The target is the Rrf2-linked NADH-flavin reductase from Campylobacter, possibly a single domain of it.

Target sequence: MAAHLVNLLEGTSTRLIVVGGAGTLFVDSKGTMLMDTPDFPAAYMGVVKATAESYFELKGSTNVLWTYVSPAGDYDANGARTGKYVLGGDDLILNSKNESYISYADLALAIIDELKNKKFIQKRFTAVCERA

Starting nanobody (VHH), numbered sequentially along the chain: EVQLVESGGGLVQPGGSLRLSCAASGGTSSSAIWGWFRQAPGKEREFVAAIEWAGGETAYADSVKGRFTISADNSKNTAYLQMNSLKPEDTAVYYCAKFGFLSEPDWGQGTLVTVSS

Co-folded model of the target and the binder:
Amino acid sequence: MAAHLVNLLEGTSTRLIVVGGAGTLFVDSKGTMLMDTPDFPAAYMGVVKATAESYFELKGSTNVLWTYVSPAGDYDANGARTGKYVLGGDDLILNSKNESYISYADLALAIIDELKNKKFIQKRFTAVCERA
Amino acid sequence: EVQLVESGGGLVQPGGSLRLSCAASGGTSSSAIWGWFRQAPGKEREFVAAIEWAGGETAYADSVKGRFTISADNSKNTAYLQMNSLKPEDTAVYYCAKFGFLSEPDWGQGTLVTVSS
């Protein structure tokens, strides 16, 4: 999937935004990814690895203006637009209630802001907001 | 306190099809993964299929590949399992699950699928 898009877009000025998964976010300073934690259910590893593969395919590209977006672990289609998201990079972050939570509306705002701010070209970001 | 309710189970002849649905309600965590599991009498619960909502990536148990298709409509908080070319070995109670990376899976109550002539 990502390899086709990289091949199509290489050398262009087009921004490629990929909303993927949280499995590759780091949970400690030792580089442990969320998907690699001891309590991660093995039954879901196949699908989580497939999603993570897109991230690693993008990360290897230097000629596409990609940004990978890892939603919070709880990505809420029905959540309120608070307008007050907090950005992170490659590390799992939590809101003030210690939740990995983002609404669709606030993640959409974060993506729109990234298109303007260009902070995460060829990088990954994550975001959390408060549950309203 | 997410509640999952499966539906669509029933009696079907070998070679037939059924479509299972799982609707989530309550203080819904969006959760990153929908899963389907099944348990035949006297056997352990086994994995059937999973879909990661964001990327649409799927995984299937070998015994159902090519016959079953998982899908989801996350705006409706609903997952589906299309089961084709059903065999007597597919007889089981089918459970849906939602998994968030930081919490235990939420499980449904199950819906019975019986494949018999």

All structures, contacts and effects on binding described here are computed predictions, and none has been measured.

## Trial 1: E57I

The first substitution replaces a charged glutamate in the binder's CDR2 with a branched, nonpolar isoleucine. The starting design has no reliably modelled binding mode, so E57 has no known partners on the target.

E57I is inferior by the score, and the starting design remains the running best. The variant's position on the target is also uncertain, so contacts cannot explain the loss.

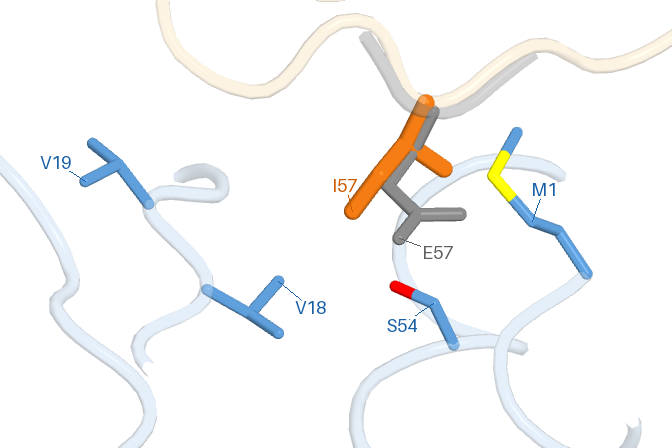
E57I near target M1, V18, V19 and S54, with the old binder laid onto the new pose, the old side chain in gray, the new one in orange and target residues in blue. Each close-up shows one of several predicted models, with close polar atoms joined by dashes; only those that persist from model to model count as bonds in the text.

## Trial 2: L102S

In the binder's CDR3, L102 becomes a small, polar serine. No contacts can be assigned to the leucine in the starting design.

The change is predicted to destabilize the complex and is dropped. Serine offers less nonpolar surface to bury, which may matter, but neither design is placed well enough to confirm this.

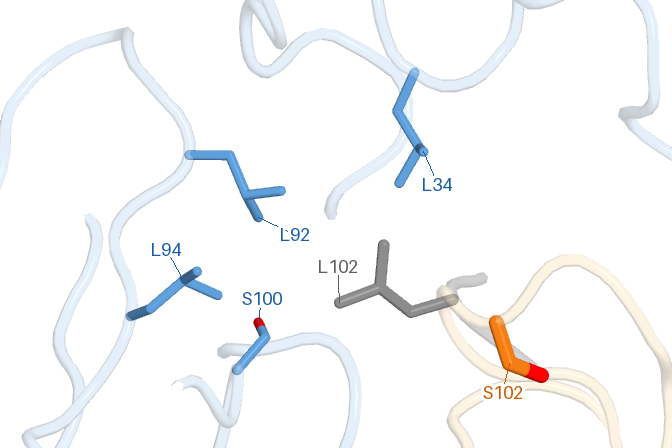
L102S, shown with target L34, L92, L94 and S100.

## Trial 3: F99W

Binder F99, also in CDR3 and without established partners, is enlarged from a phenyl ring to an indole.

By the score, the tryptophan variant is inferior to the running best. Its placement remains unresolved, and extra aromatic bulk at this position brings no evident benefit.

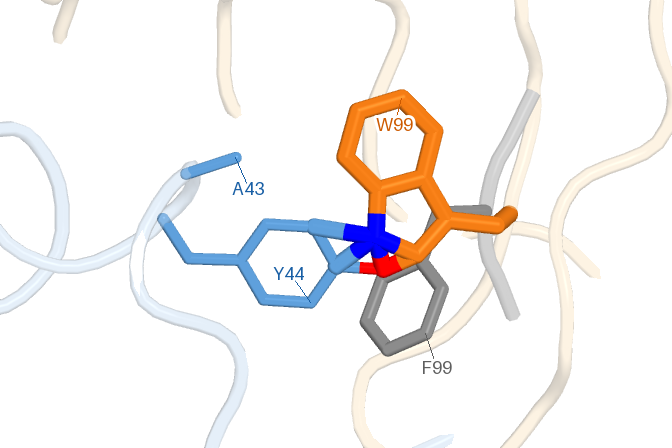
F99W beside target A43 and Y44, with the old binder laid onto the new pose.

## Trial 4: A32M

This substitution extends the methyl group of binder A32, in CDR1, into a long, flexible methionine. What the alanine touches is unknown.

A less stable complex is predicted, so the alanine stays. Methionine needs more room, but without a dependable model of the complex, crowding is only a guess.

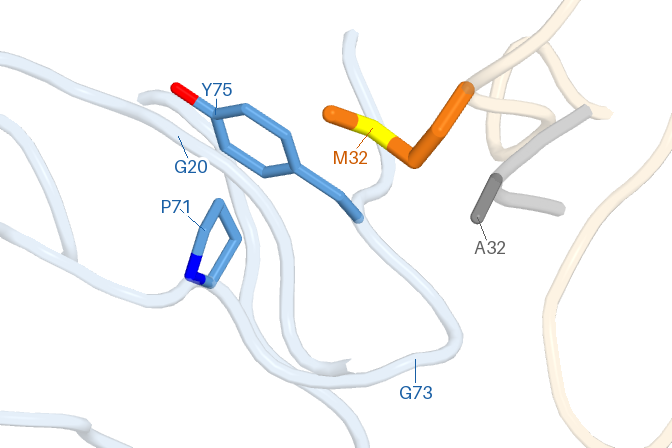
A32M, shown with target G20, P71, G73 and Y75.

## Trial 5: I33M

The next CDR1 residue of the binder, I33, also lacks defined contacts. Methionine keeps roughly its size and nonpolar character while removing the branch near the backbone.

I33M proves inferior by the score and is set aside. The binding mode is still unclear. One possibility is that the stiffer isoleucine holds the loop in shape better.

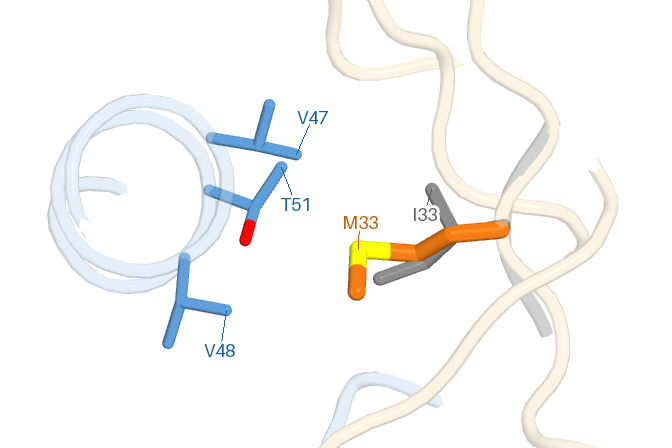
I33M near target V47, V48 and T51, with the old binder laid onto the new pose.

## Trial 6: A50T

Binder A50 lies at the start of CDR2, with no partners yet identified. Threonine adds a hydroxyl and a methyl group close to the backbone.

The substitution is predicted to destabilize the complex, and the running best is unchanged. No trustworthy contacts emerge to show whether size or polarity is responsible.

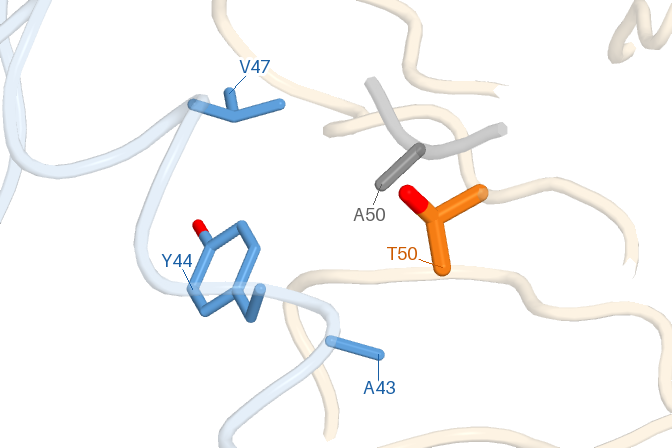
Binder A50T, shown with target A43, Y44 and V47.

## Trial 7: G35A

A methyl group is added at binder G35, at the end of CDR1. The glycine's relation to the target is undetermined.

The score places G35A below the starting design, and glycine is retained. Even a methyl can disturb a tightly packed strand, although the uncertain model leaves the cause open.

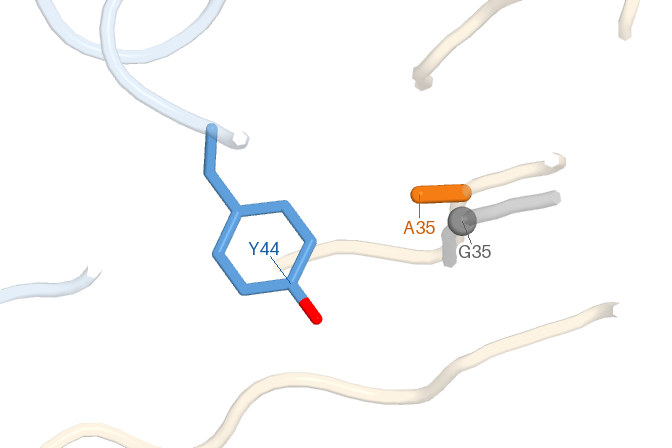
G35A, shown with target Y44.

## Trial 8: W53G

Here the entire side chain of binder W53 is removed from CDR2. The tryptophan has no assignable contacts in the starting design.

W53G is inferior by the score and is discarded. Losing a large ring and gaining backbone freedom could both be costly, but no credible binding mode is available to separate the two.

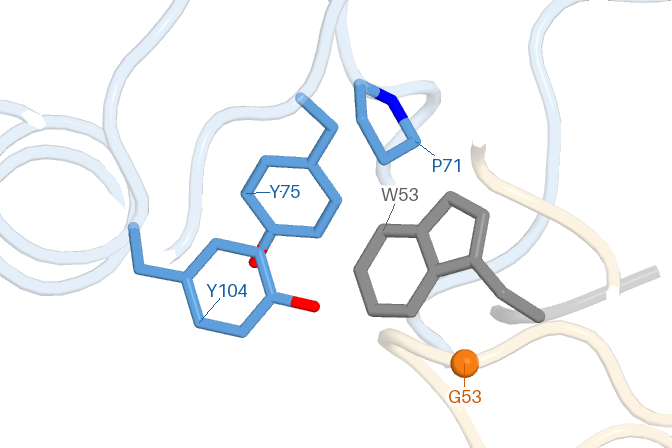
W53G, shown with target P71, Y75 and Y104.

## Trial 9: F101E

The aromatic F101 in the binder's CDR3 becomes a negatively charged glutamate. The phenylalanine's partners are undefined at this stage.

The prediction is a destabilized complex, so phenylalanine remains. The variant cannot be placed with confidence either. If this position is buried on binding, a carboxylate would pay a penalty for leaving water.

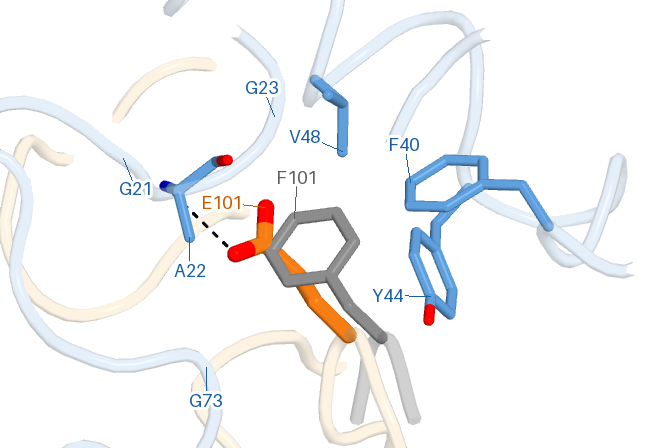
F101E, shown with target G21, A22, G23, F40, Y44, V48 and G73.

## Trial 10: A97R

At the base of the binder's CDR3, A97 gives way to a long, positively charged arginine. No target contact is established for the alanine.

The arginine variant is inferior by the score and is not kept. Its placement is too doubtful to supply a reason, though a bulky charge may be hard to accommodate where the loop leaves the framework.

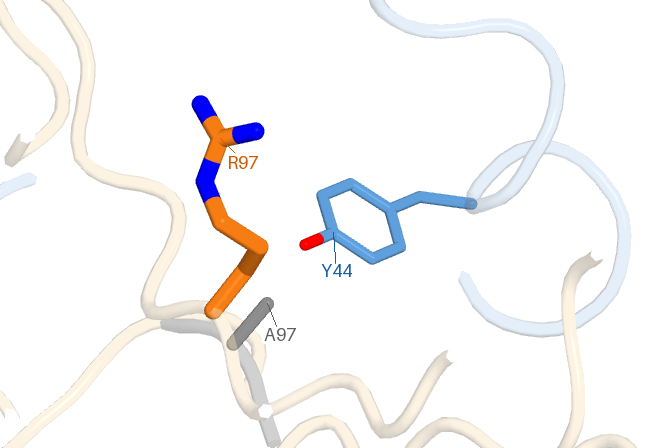
A97R, shown with target Y44.

## Trial 11: A50L

Binder A50 in CDR2, still without known partners, now becomes leucine, which is larger and entirely nonpolar.

A50L is predicted to destabilize the complex, leaving the starting design as the running best. Again no definite contacts appear. Both threonine and leucine lose to alanine, which suggests that room is limited whatever the polarity.

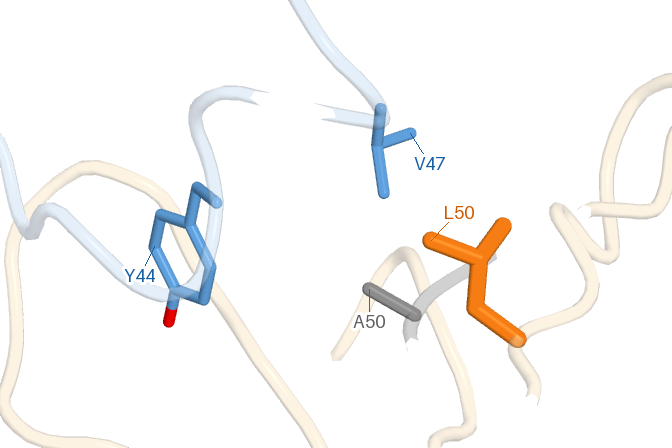
Binder A50L, shown with target Y44 and V47.

## Trial 12: G100I

Binder G100 sits between two phenylalanines in CDR3 and has no assignable contacts. Isoleucine gives it a branched side chain and restricts its backbone.

G100I is superior by the score and becomes the running best. The nanobody now has a confidently modelled position, in which I100 rests against D74 on a target strand.

Isoleucine cannot pair with the aspartate's charge, so the contact is presumably a matter of shape. The substitution may also stiffen CDR3, helping the neighboring aromatic rings to settle on the target.

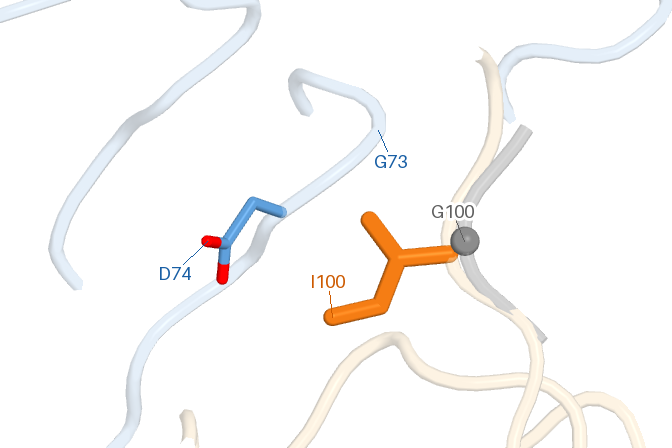
G100I, shown with target G73 and D74.

## Trial 13: S31W

On the G100I background, S31 in the binder's CDR1 becomes tryptophan. The serine lies against target Y75, and the backbones of the two residues share a hydrogen bond.

This substitution is predicted to destabilize the complex greatly and is dropped. The well-defined binding mode disappears with it.

Tryptophan has the same backbone groups as serine, so the likely problem is bulk. A backbone hydrogen bond requires the two chains to approach closely, and an indole may not fit at that distance.

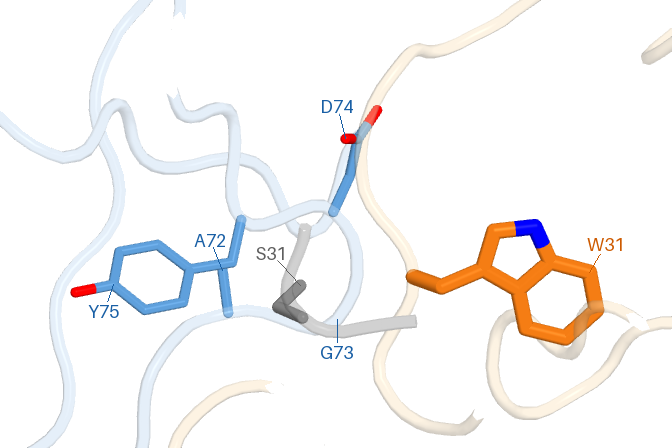
S31W, shown with target A72, G73, D74 and Y75.

## Trial 14: A50D

In the running best, binder A50 in CDR2 nestles against Y44 and V47 on a target helix. Aspartate puts a short, negatively charged side chain in its place.

By the score, A50D is far inferior, and G100I remains the running best. The variant no longer has a reliable position on the target.

A carboxylate pressed against an aromatic ring and a valine would lose water with little in return. Threonine and leucine also lost here on the starting background, so the simplest inference is that this position needs to stay small, with charge probably an added burden.

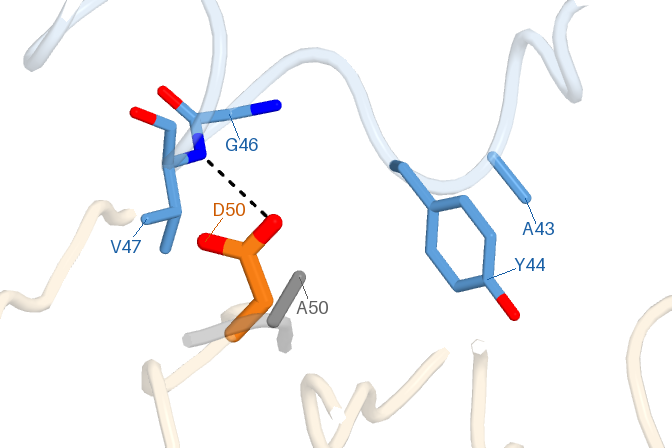
Binder A50D, shown with target A43, Y44, G46 and V47.

## Trial 15: G55A

Binder G55, in CDR2, only grazes target V19, G20 and T51. Alanine adds one methyl group and narrows the range of backbone angles.

G55A is predicted to stabilize the complex substantially, making G55A/G100I the running best. A55 now sits against G20 in a target loop. Two contacts also appear in the binder's CDR1, where S30 meets target D76 and I33 meets target V47.

Because target G20 has no side chain, it plausibly leaves a shallow space that a methyl can fill. The gains in CDR1 suggest that the whole nanobody seats more closely, which could explain a large effect from so small a change.

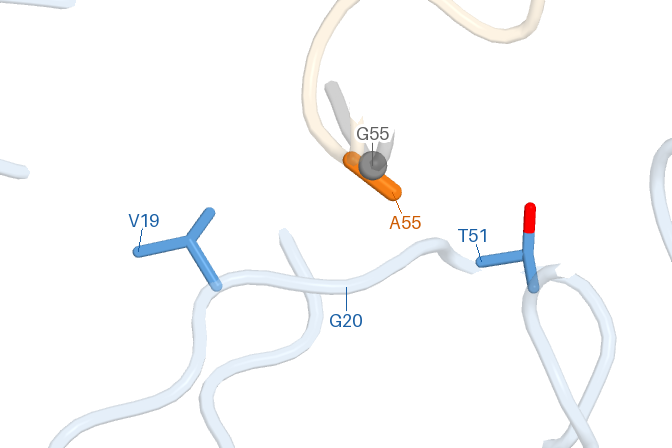
G55A, shown with target V19, G20 and T51.

## Trial 16: F101W

In the running best, binder F101 in CDR3 is surrounded by target A22, G23, L34, F40, V48 and G73. Tryptophan keeps the aromatic character and enlarges the ring system.

The variant is superior by the score, and G55A/G100I/F101W is carried forward. W101 keeps all of the phenylalanine's partners and also reaches M35 on a target helix. Its backbone forms a hydrogen bond with the backbone of target G73.

The indole appears to fill this largely nonpolar pocket more completely, and may shift the loop enough to align the hydrogen bond. The same nonpolar lining would account for the earlier loss with glutamate.

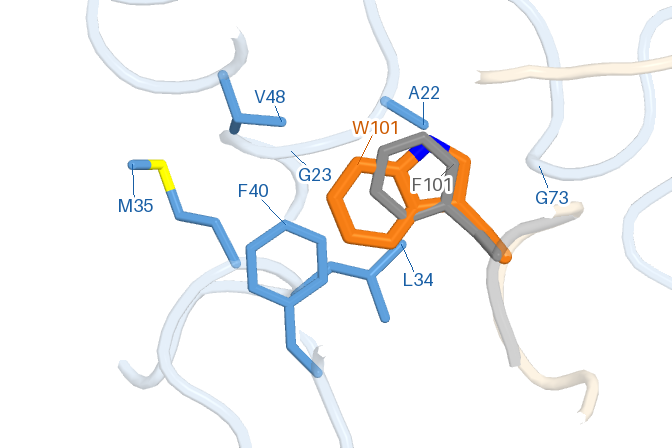
F101W, shown with target A22, G23, L34, M35, F40, V48 and G73.

## Trial 17: I100G

Binder I100, which leans on target D74, is returned to glycine while A55 and W101 stay in place.

The reversion is far inferior by the score, so the running best keeps isoleucine. G100 makes no persistent contact with the target, and the losses spread to CDR1. Binder S30 gives up a hydrogen bond to target D74 and its contact with target D76, while binder I33 parts from target V47.

Position 100 has now been tested in both directions, and isoleucine is favored each time. It probably supports the placement of the nanobody as a whole, a role that A55 and W101 do not make up for.

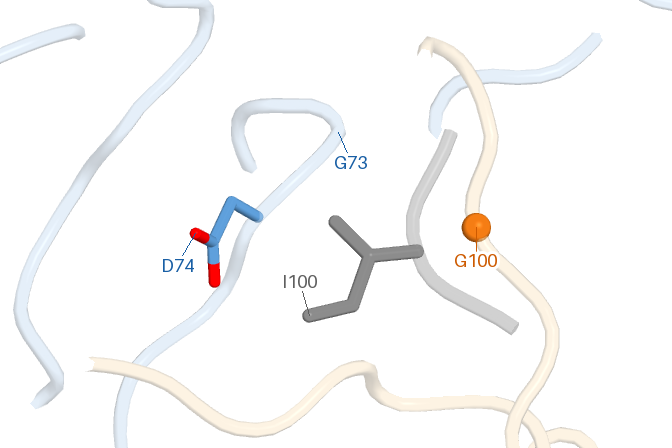
I100G, shown with target G73 and D74.

## What the target wants from a binder

The best design overall is G55A/G100I/F101W. It is far superior to the starting design by the score, and its interface is modelled with confidence.

Final sequence: EVQLVESGGGLVQPGGSLRLSCAASGGTSSSAIWGWFRQAPGKEREFVAAIEWAAGETAYADSVKGRFTISADNSKNTAYLQMNSLKPEDTAVYYCAKFIWLSEPDWGQGTLVTVSS

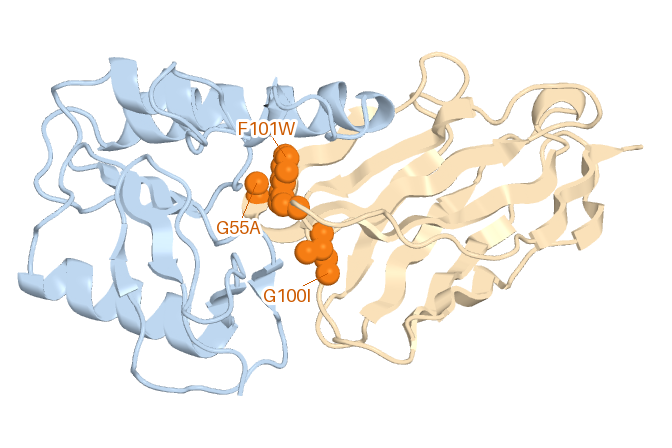
The whole final complex, with the target in pale blue, the binder in pale orange and the side chains that differ from the start as orange spheres.

The predictions favor a CDR3 rich in large nonpolar side chains. Binder W101 fills the pocket lined by target A22, G23, L34, M35, F40, V48 and G73, while the branched I100 braces against target D74. On either side, binder F99 covers target F40, P41 and Y44, and binder L102 touches target L34.

The target helix bearing A43, Y44 and V47 is met by nonpolar residues, namely binder I33, F37, A50 and A59. Alanine is favored at binder position 50 and also at position 55, where it fits against target G20 and T51.

Polar contacts complete the modelled interface. Binder S29 and the backbone of binder S75 form hydrogen bonds with target N78, and binder S30, E52 and W53 do so with target D74, T51 and Y104, respectively. Of these binder residues, only W53 was varied, so their individual contributions are uncertain.

The clearest things to avoid in the binder are glycine at 100 or 55, a bulky ring at 31, and aspartate at 50. The predictions also disfavor glutamate at 101, serine at 102, glycine at 53, isoleucine at 57, methionine at 33, and larger side chains at 32, 35, 50, 97 and 99, though these comparisons come from designs whose binding mode was unresolved. Added bulk is favored only at particular positions, apparently where the target leaves room for it.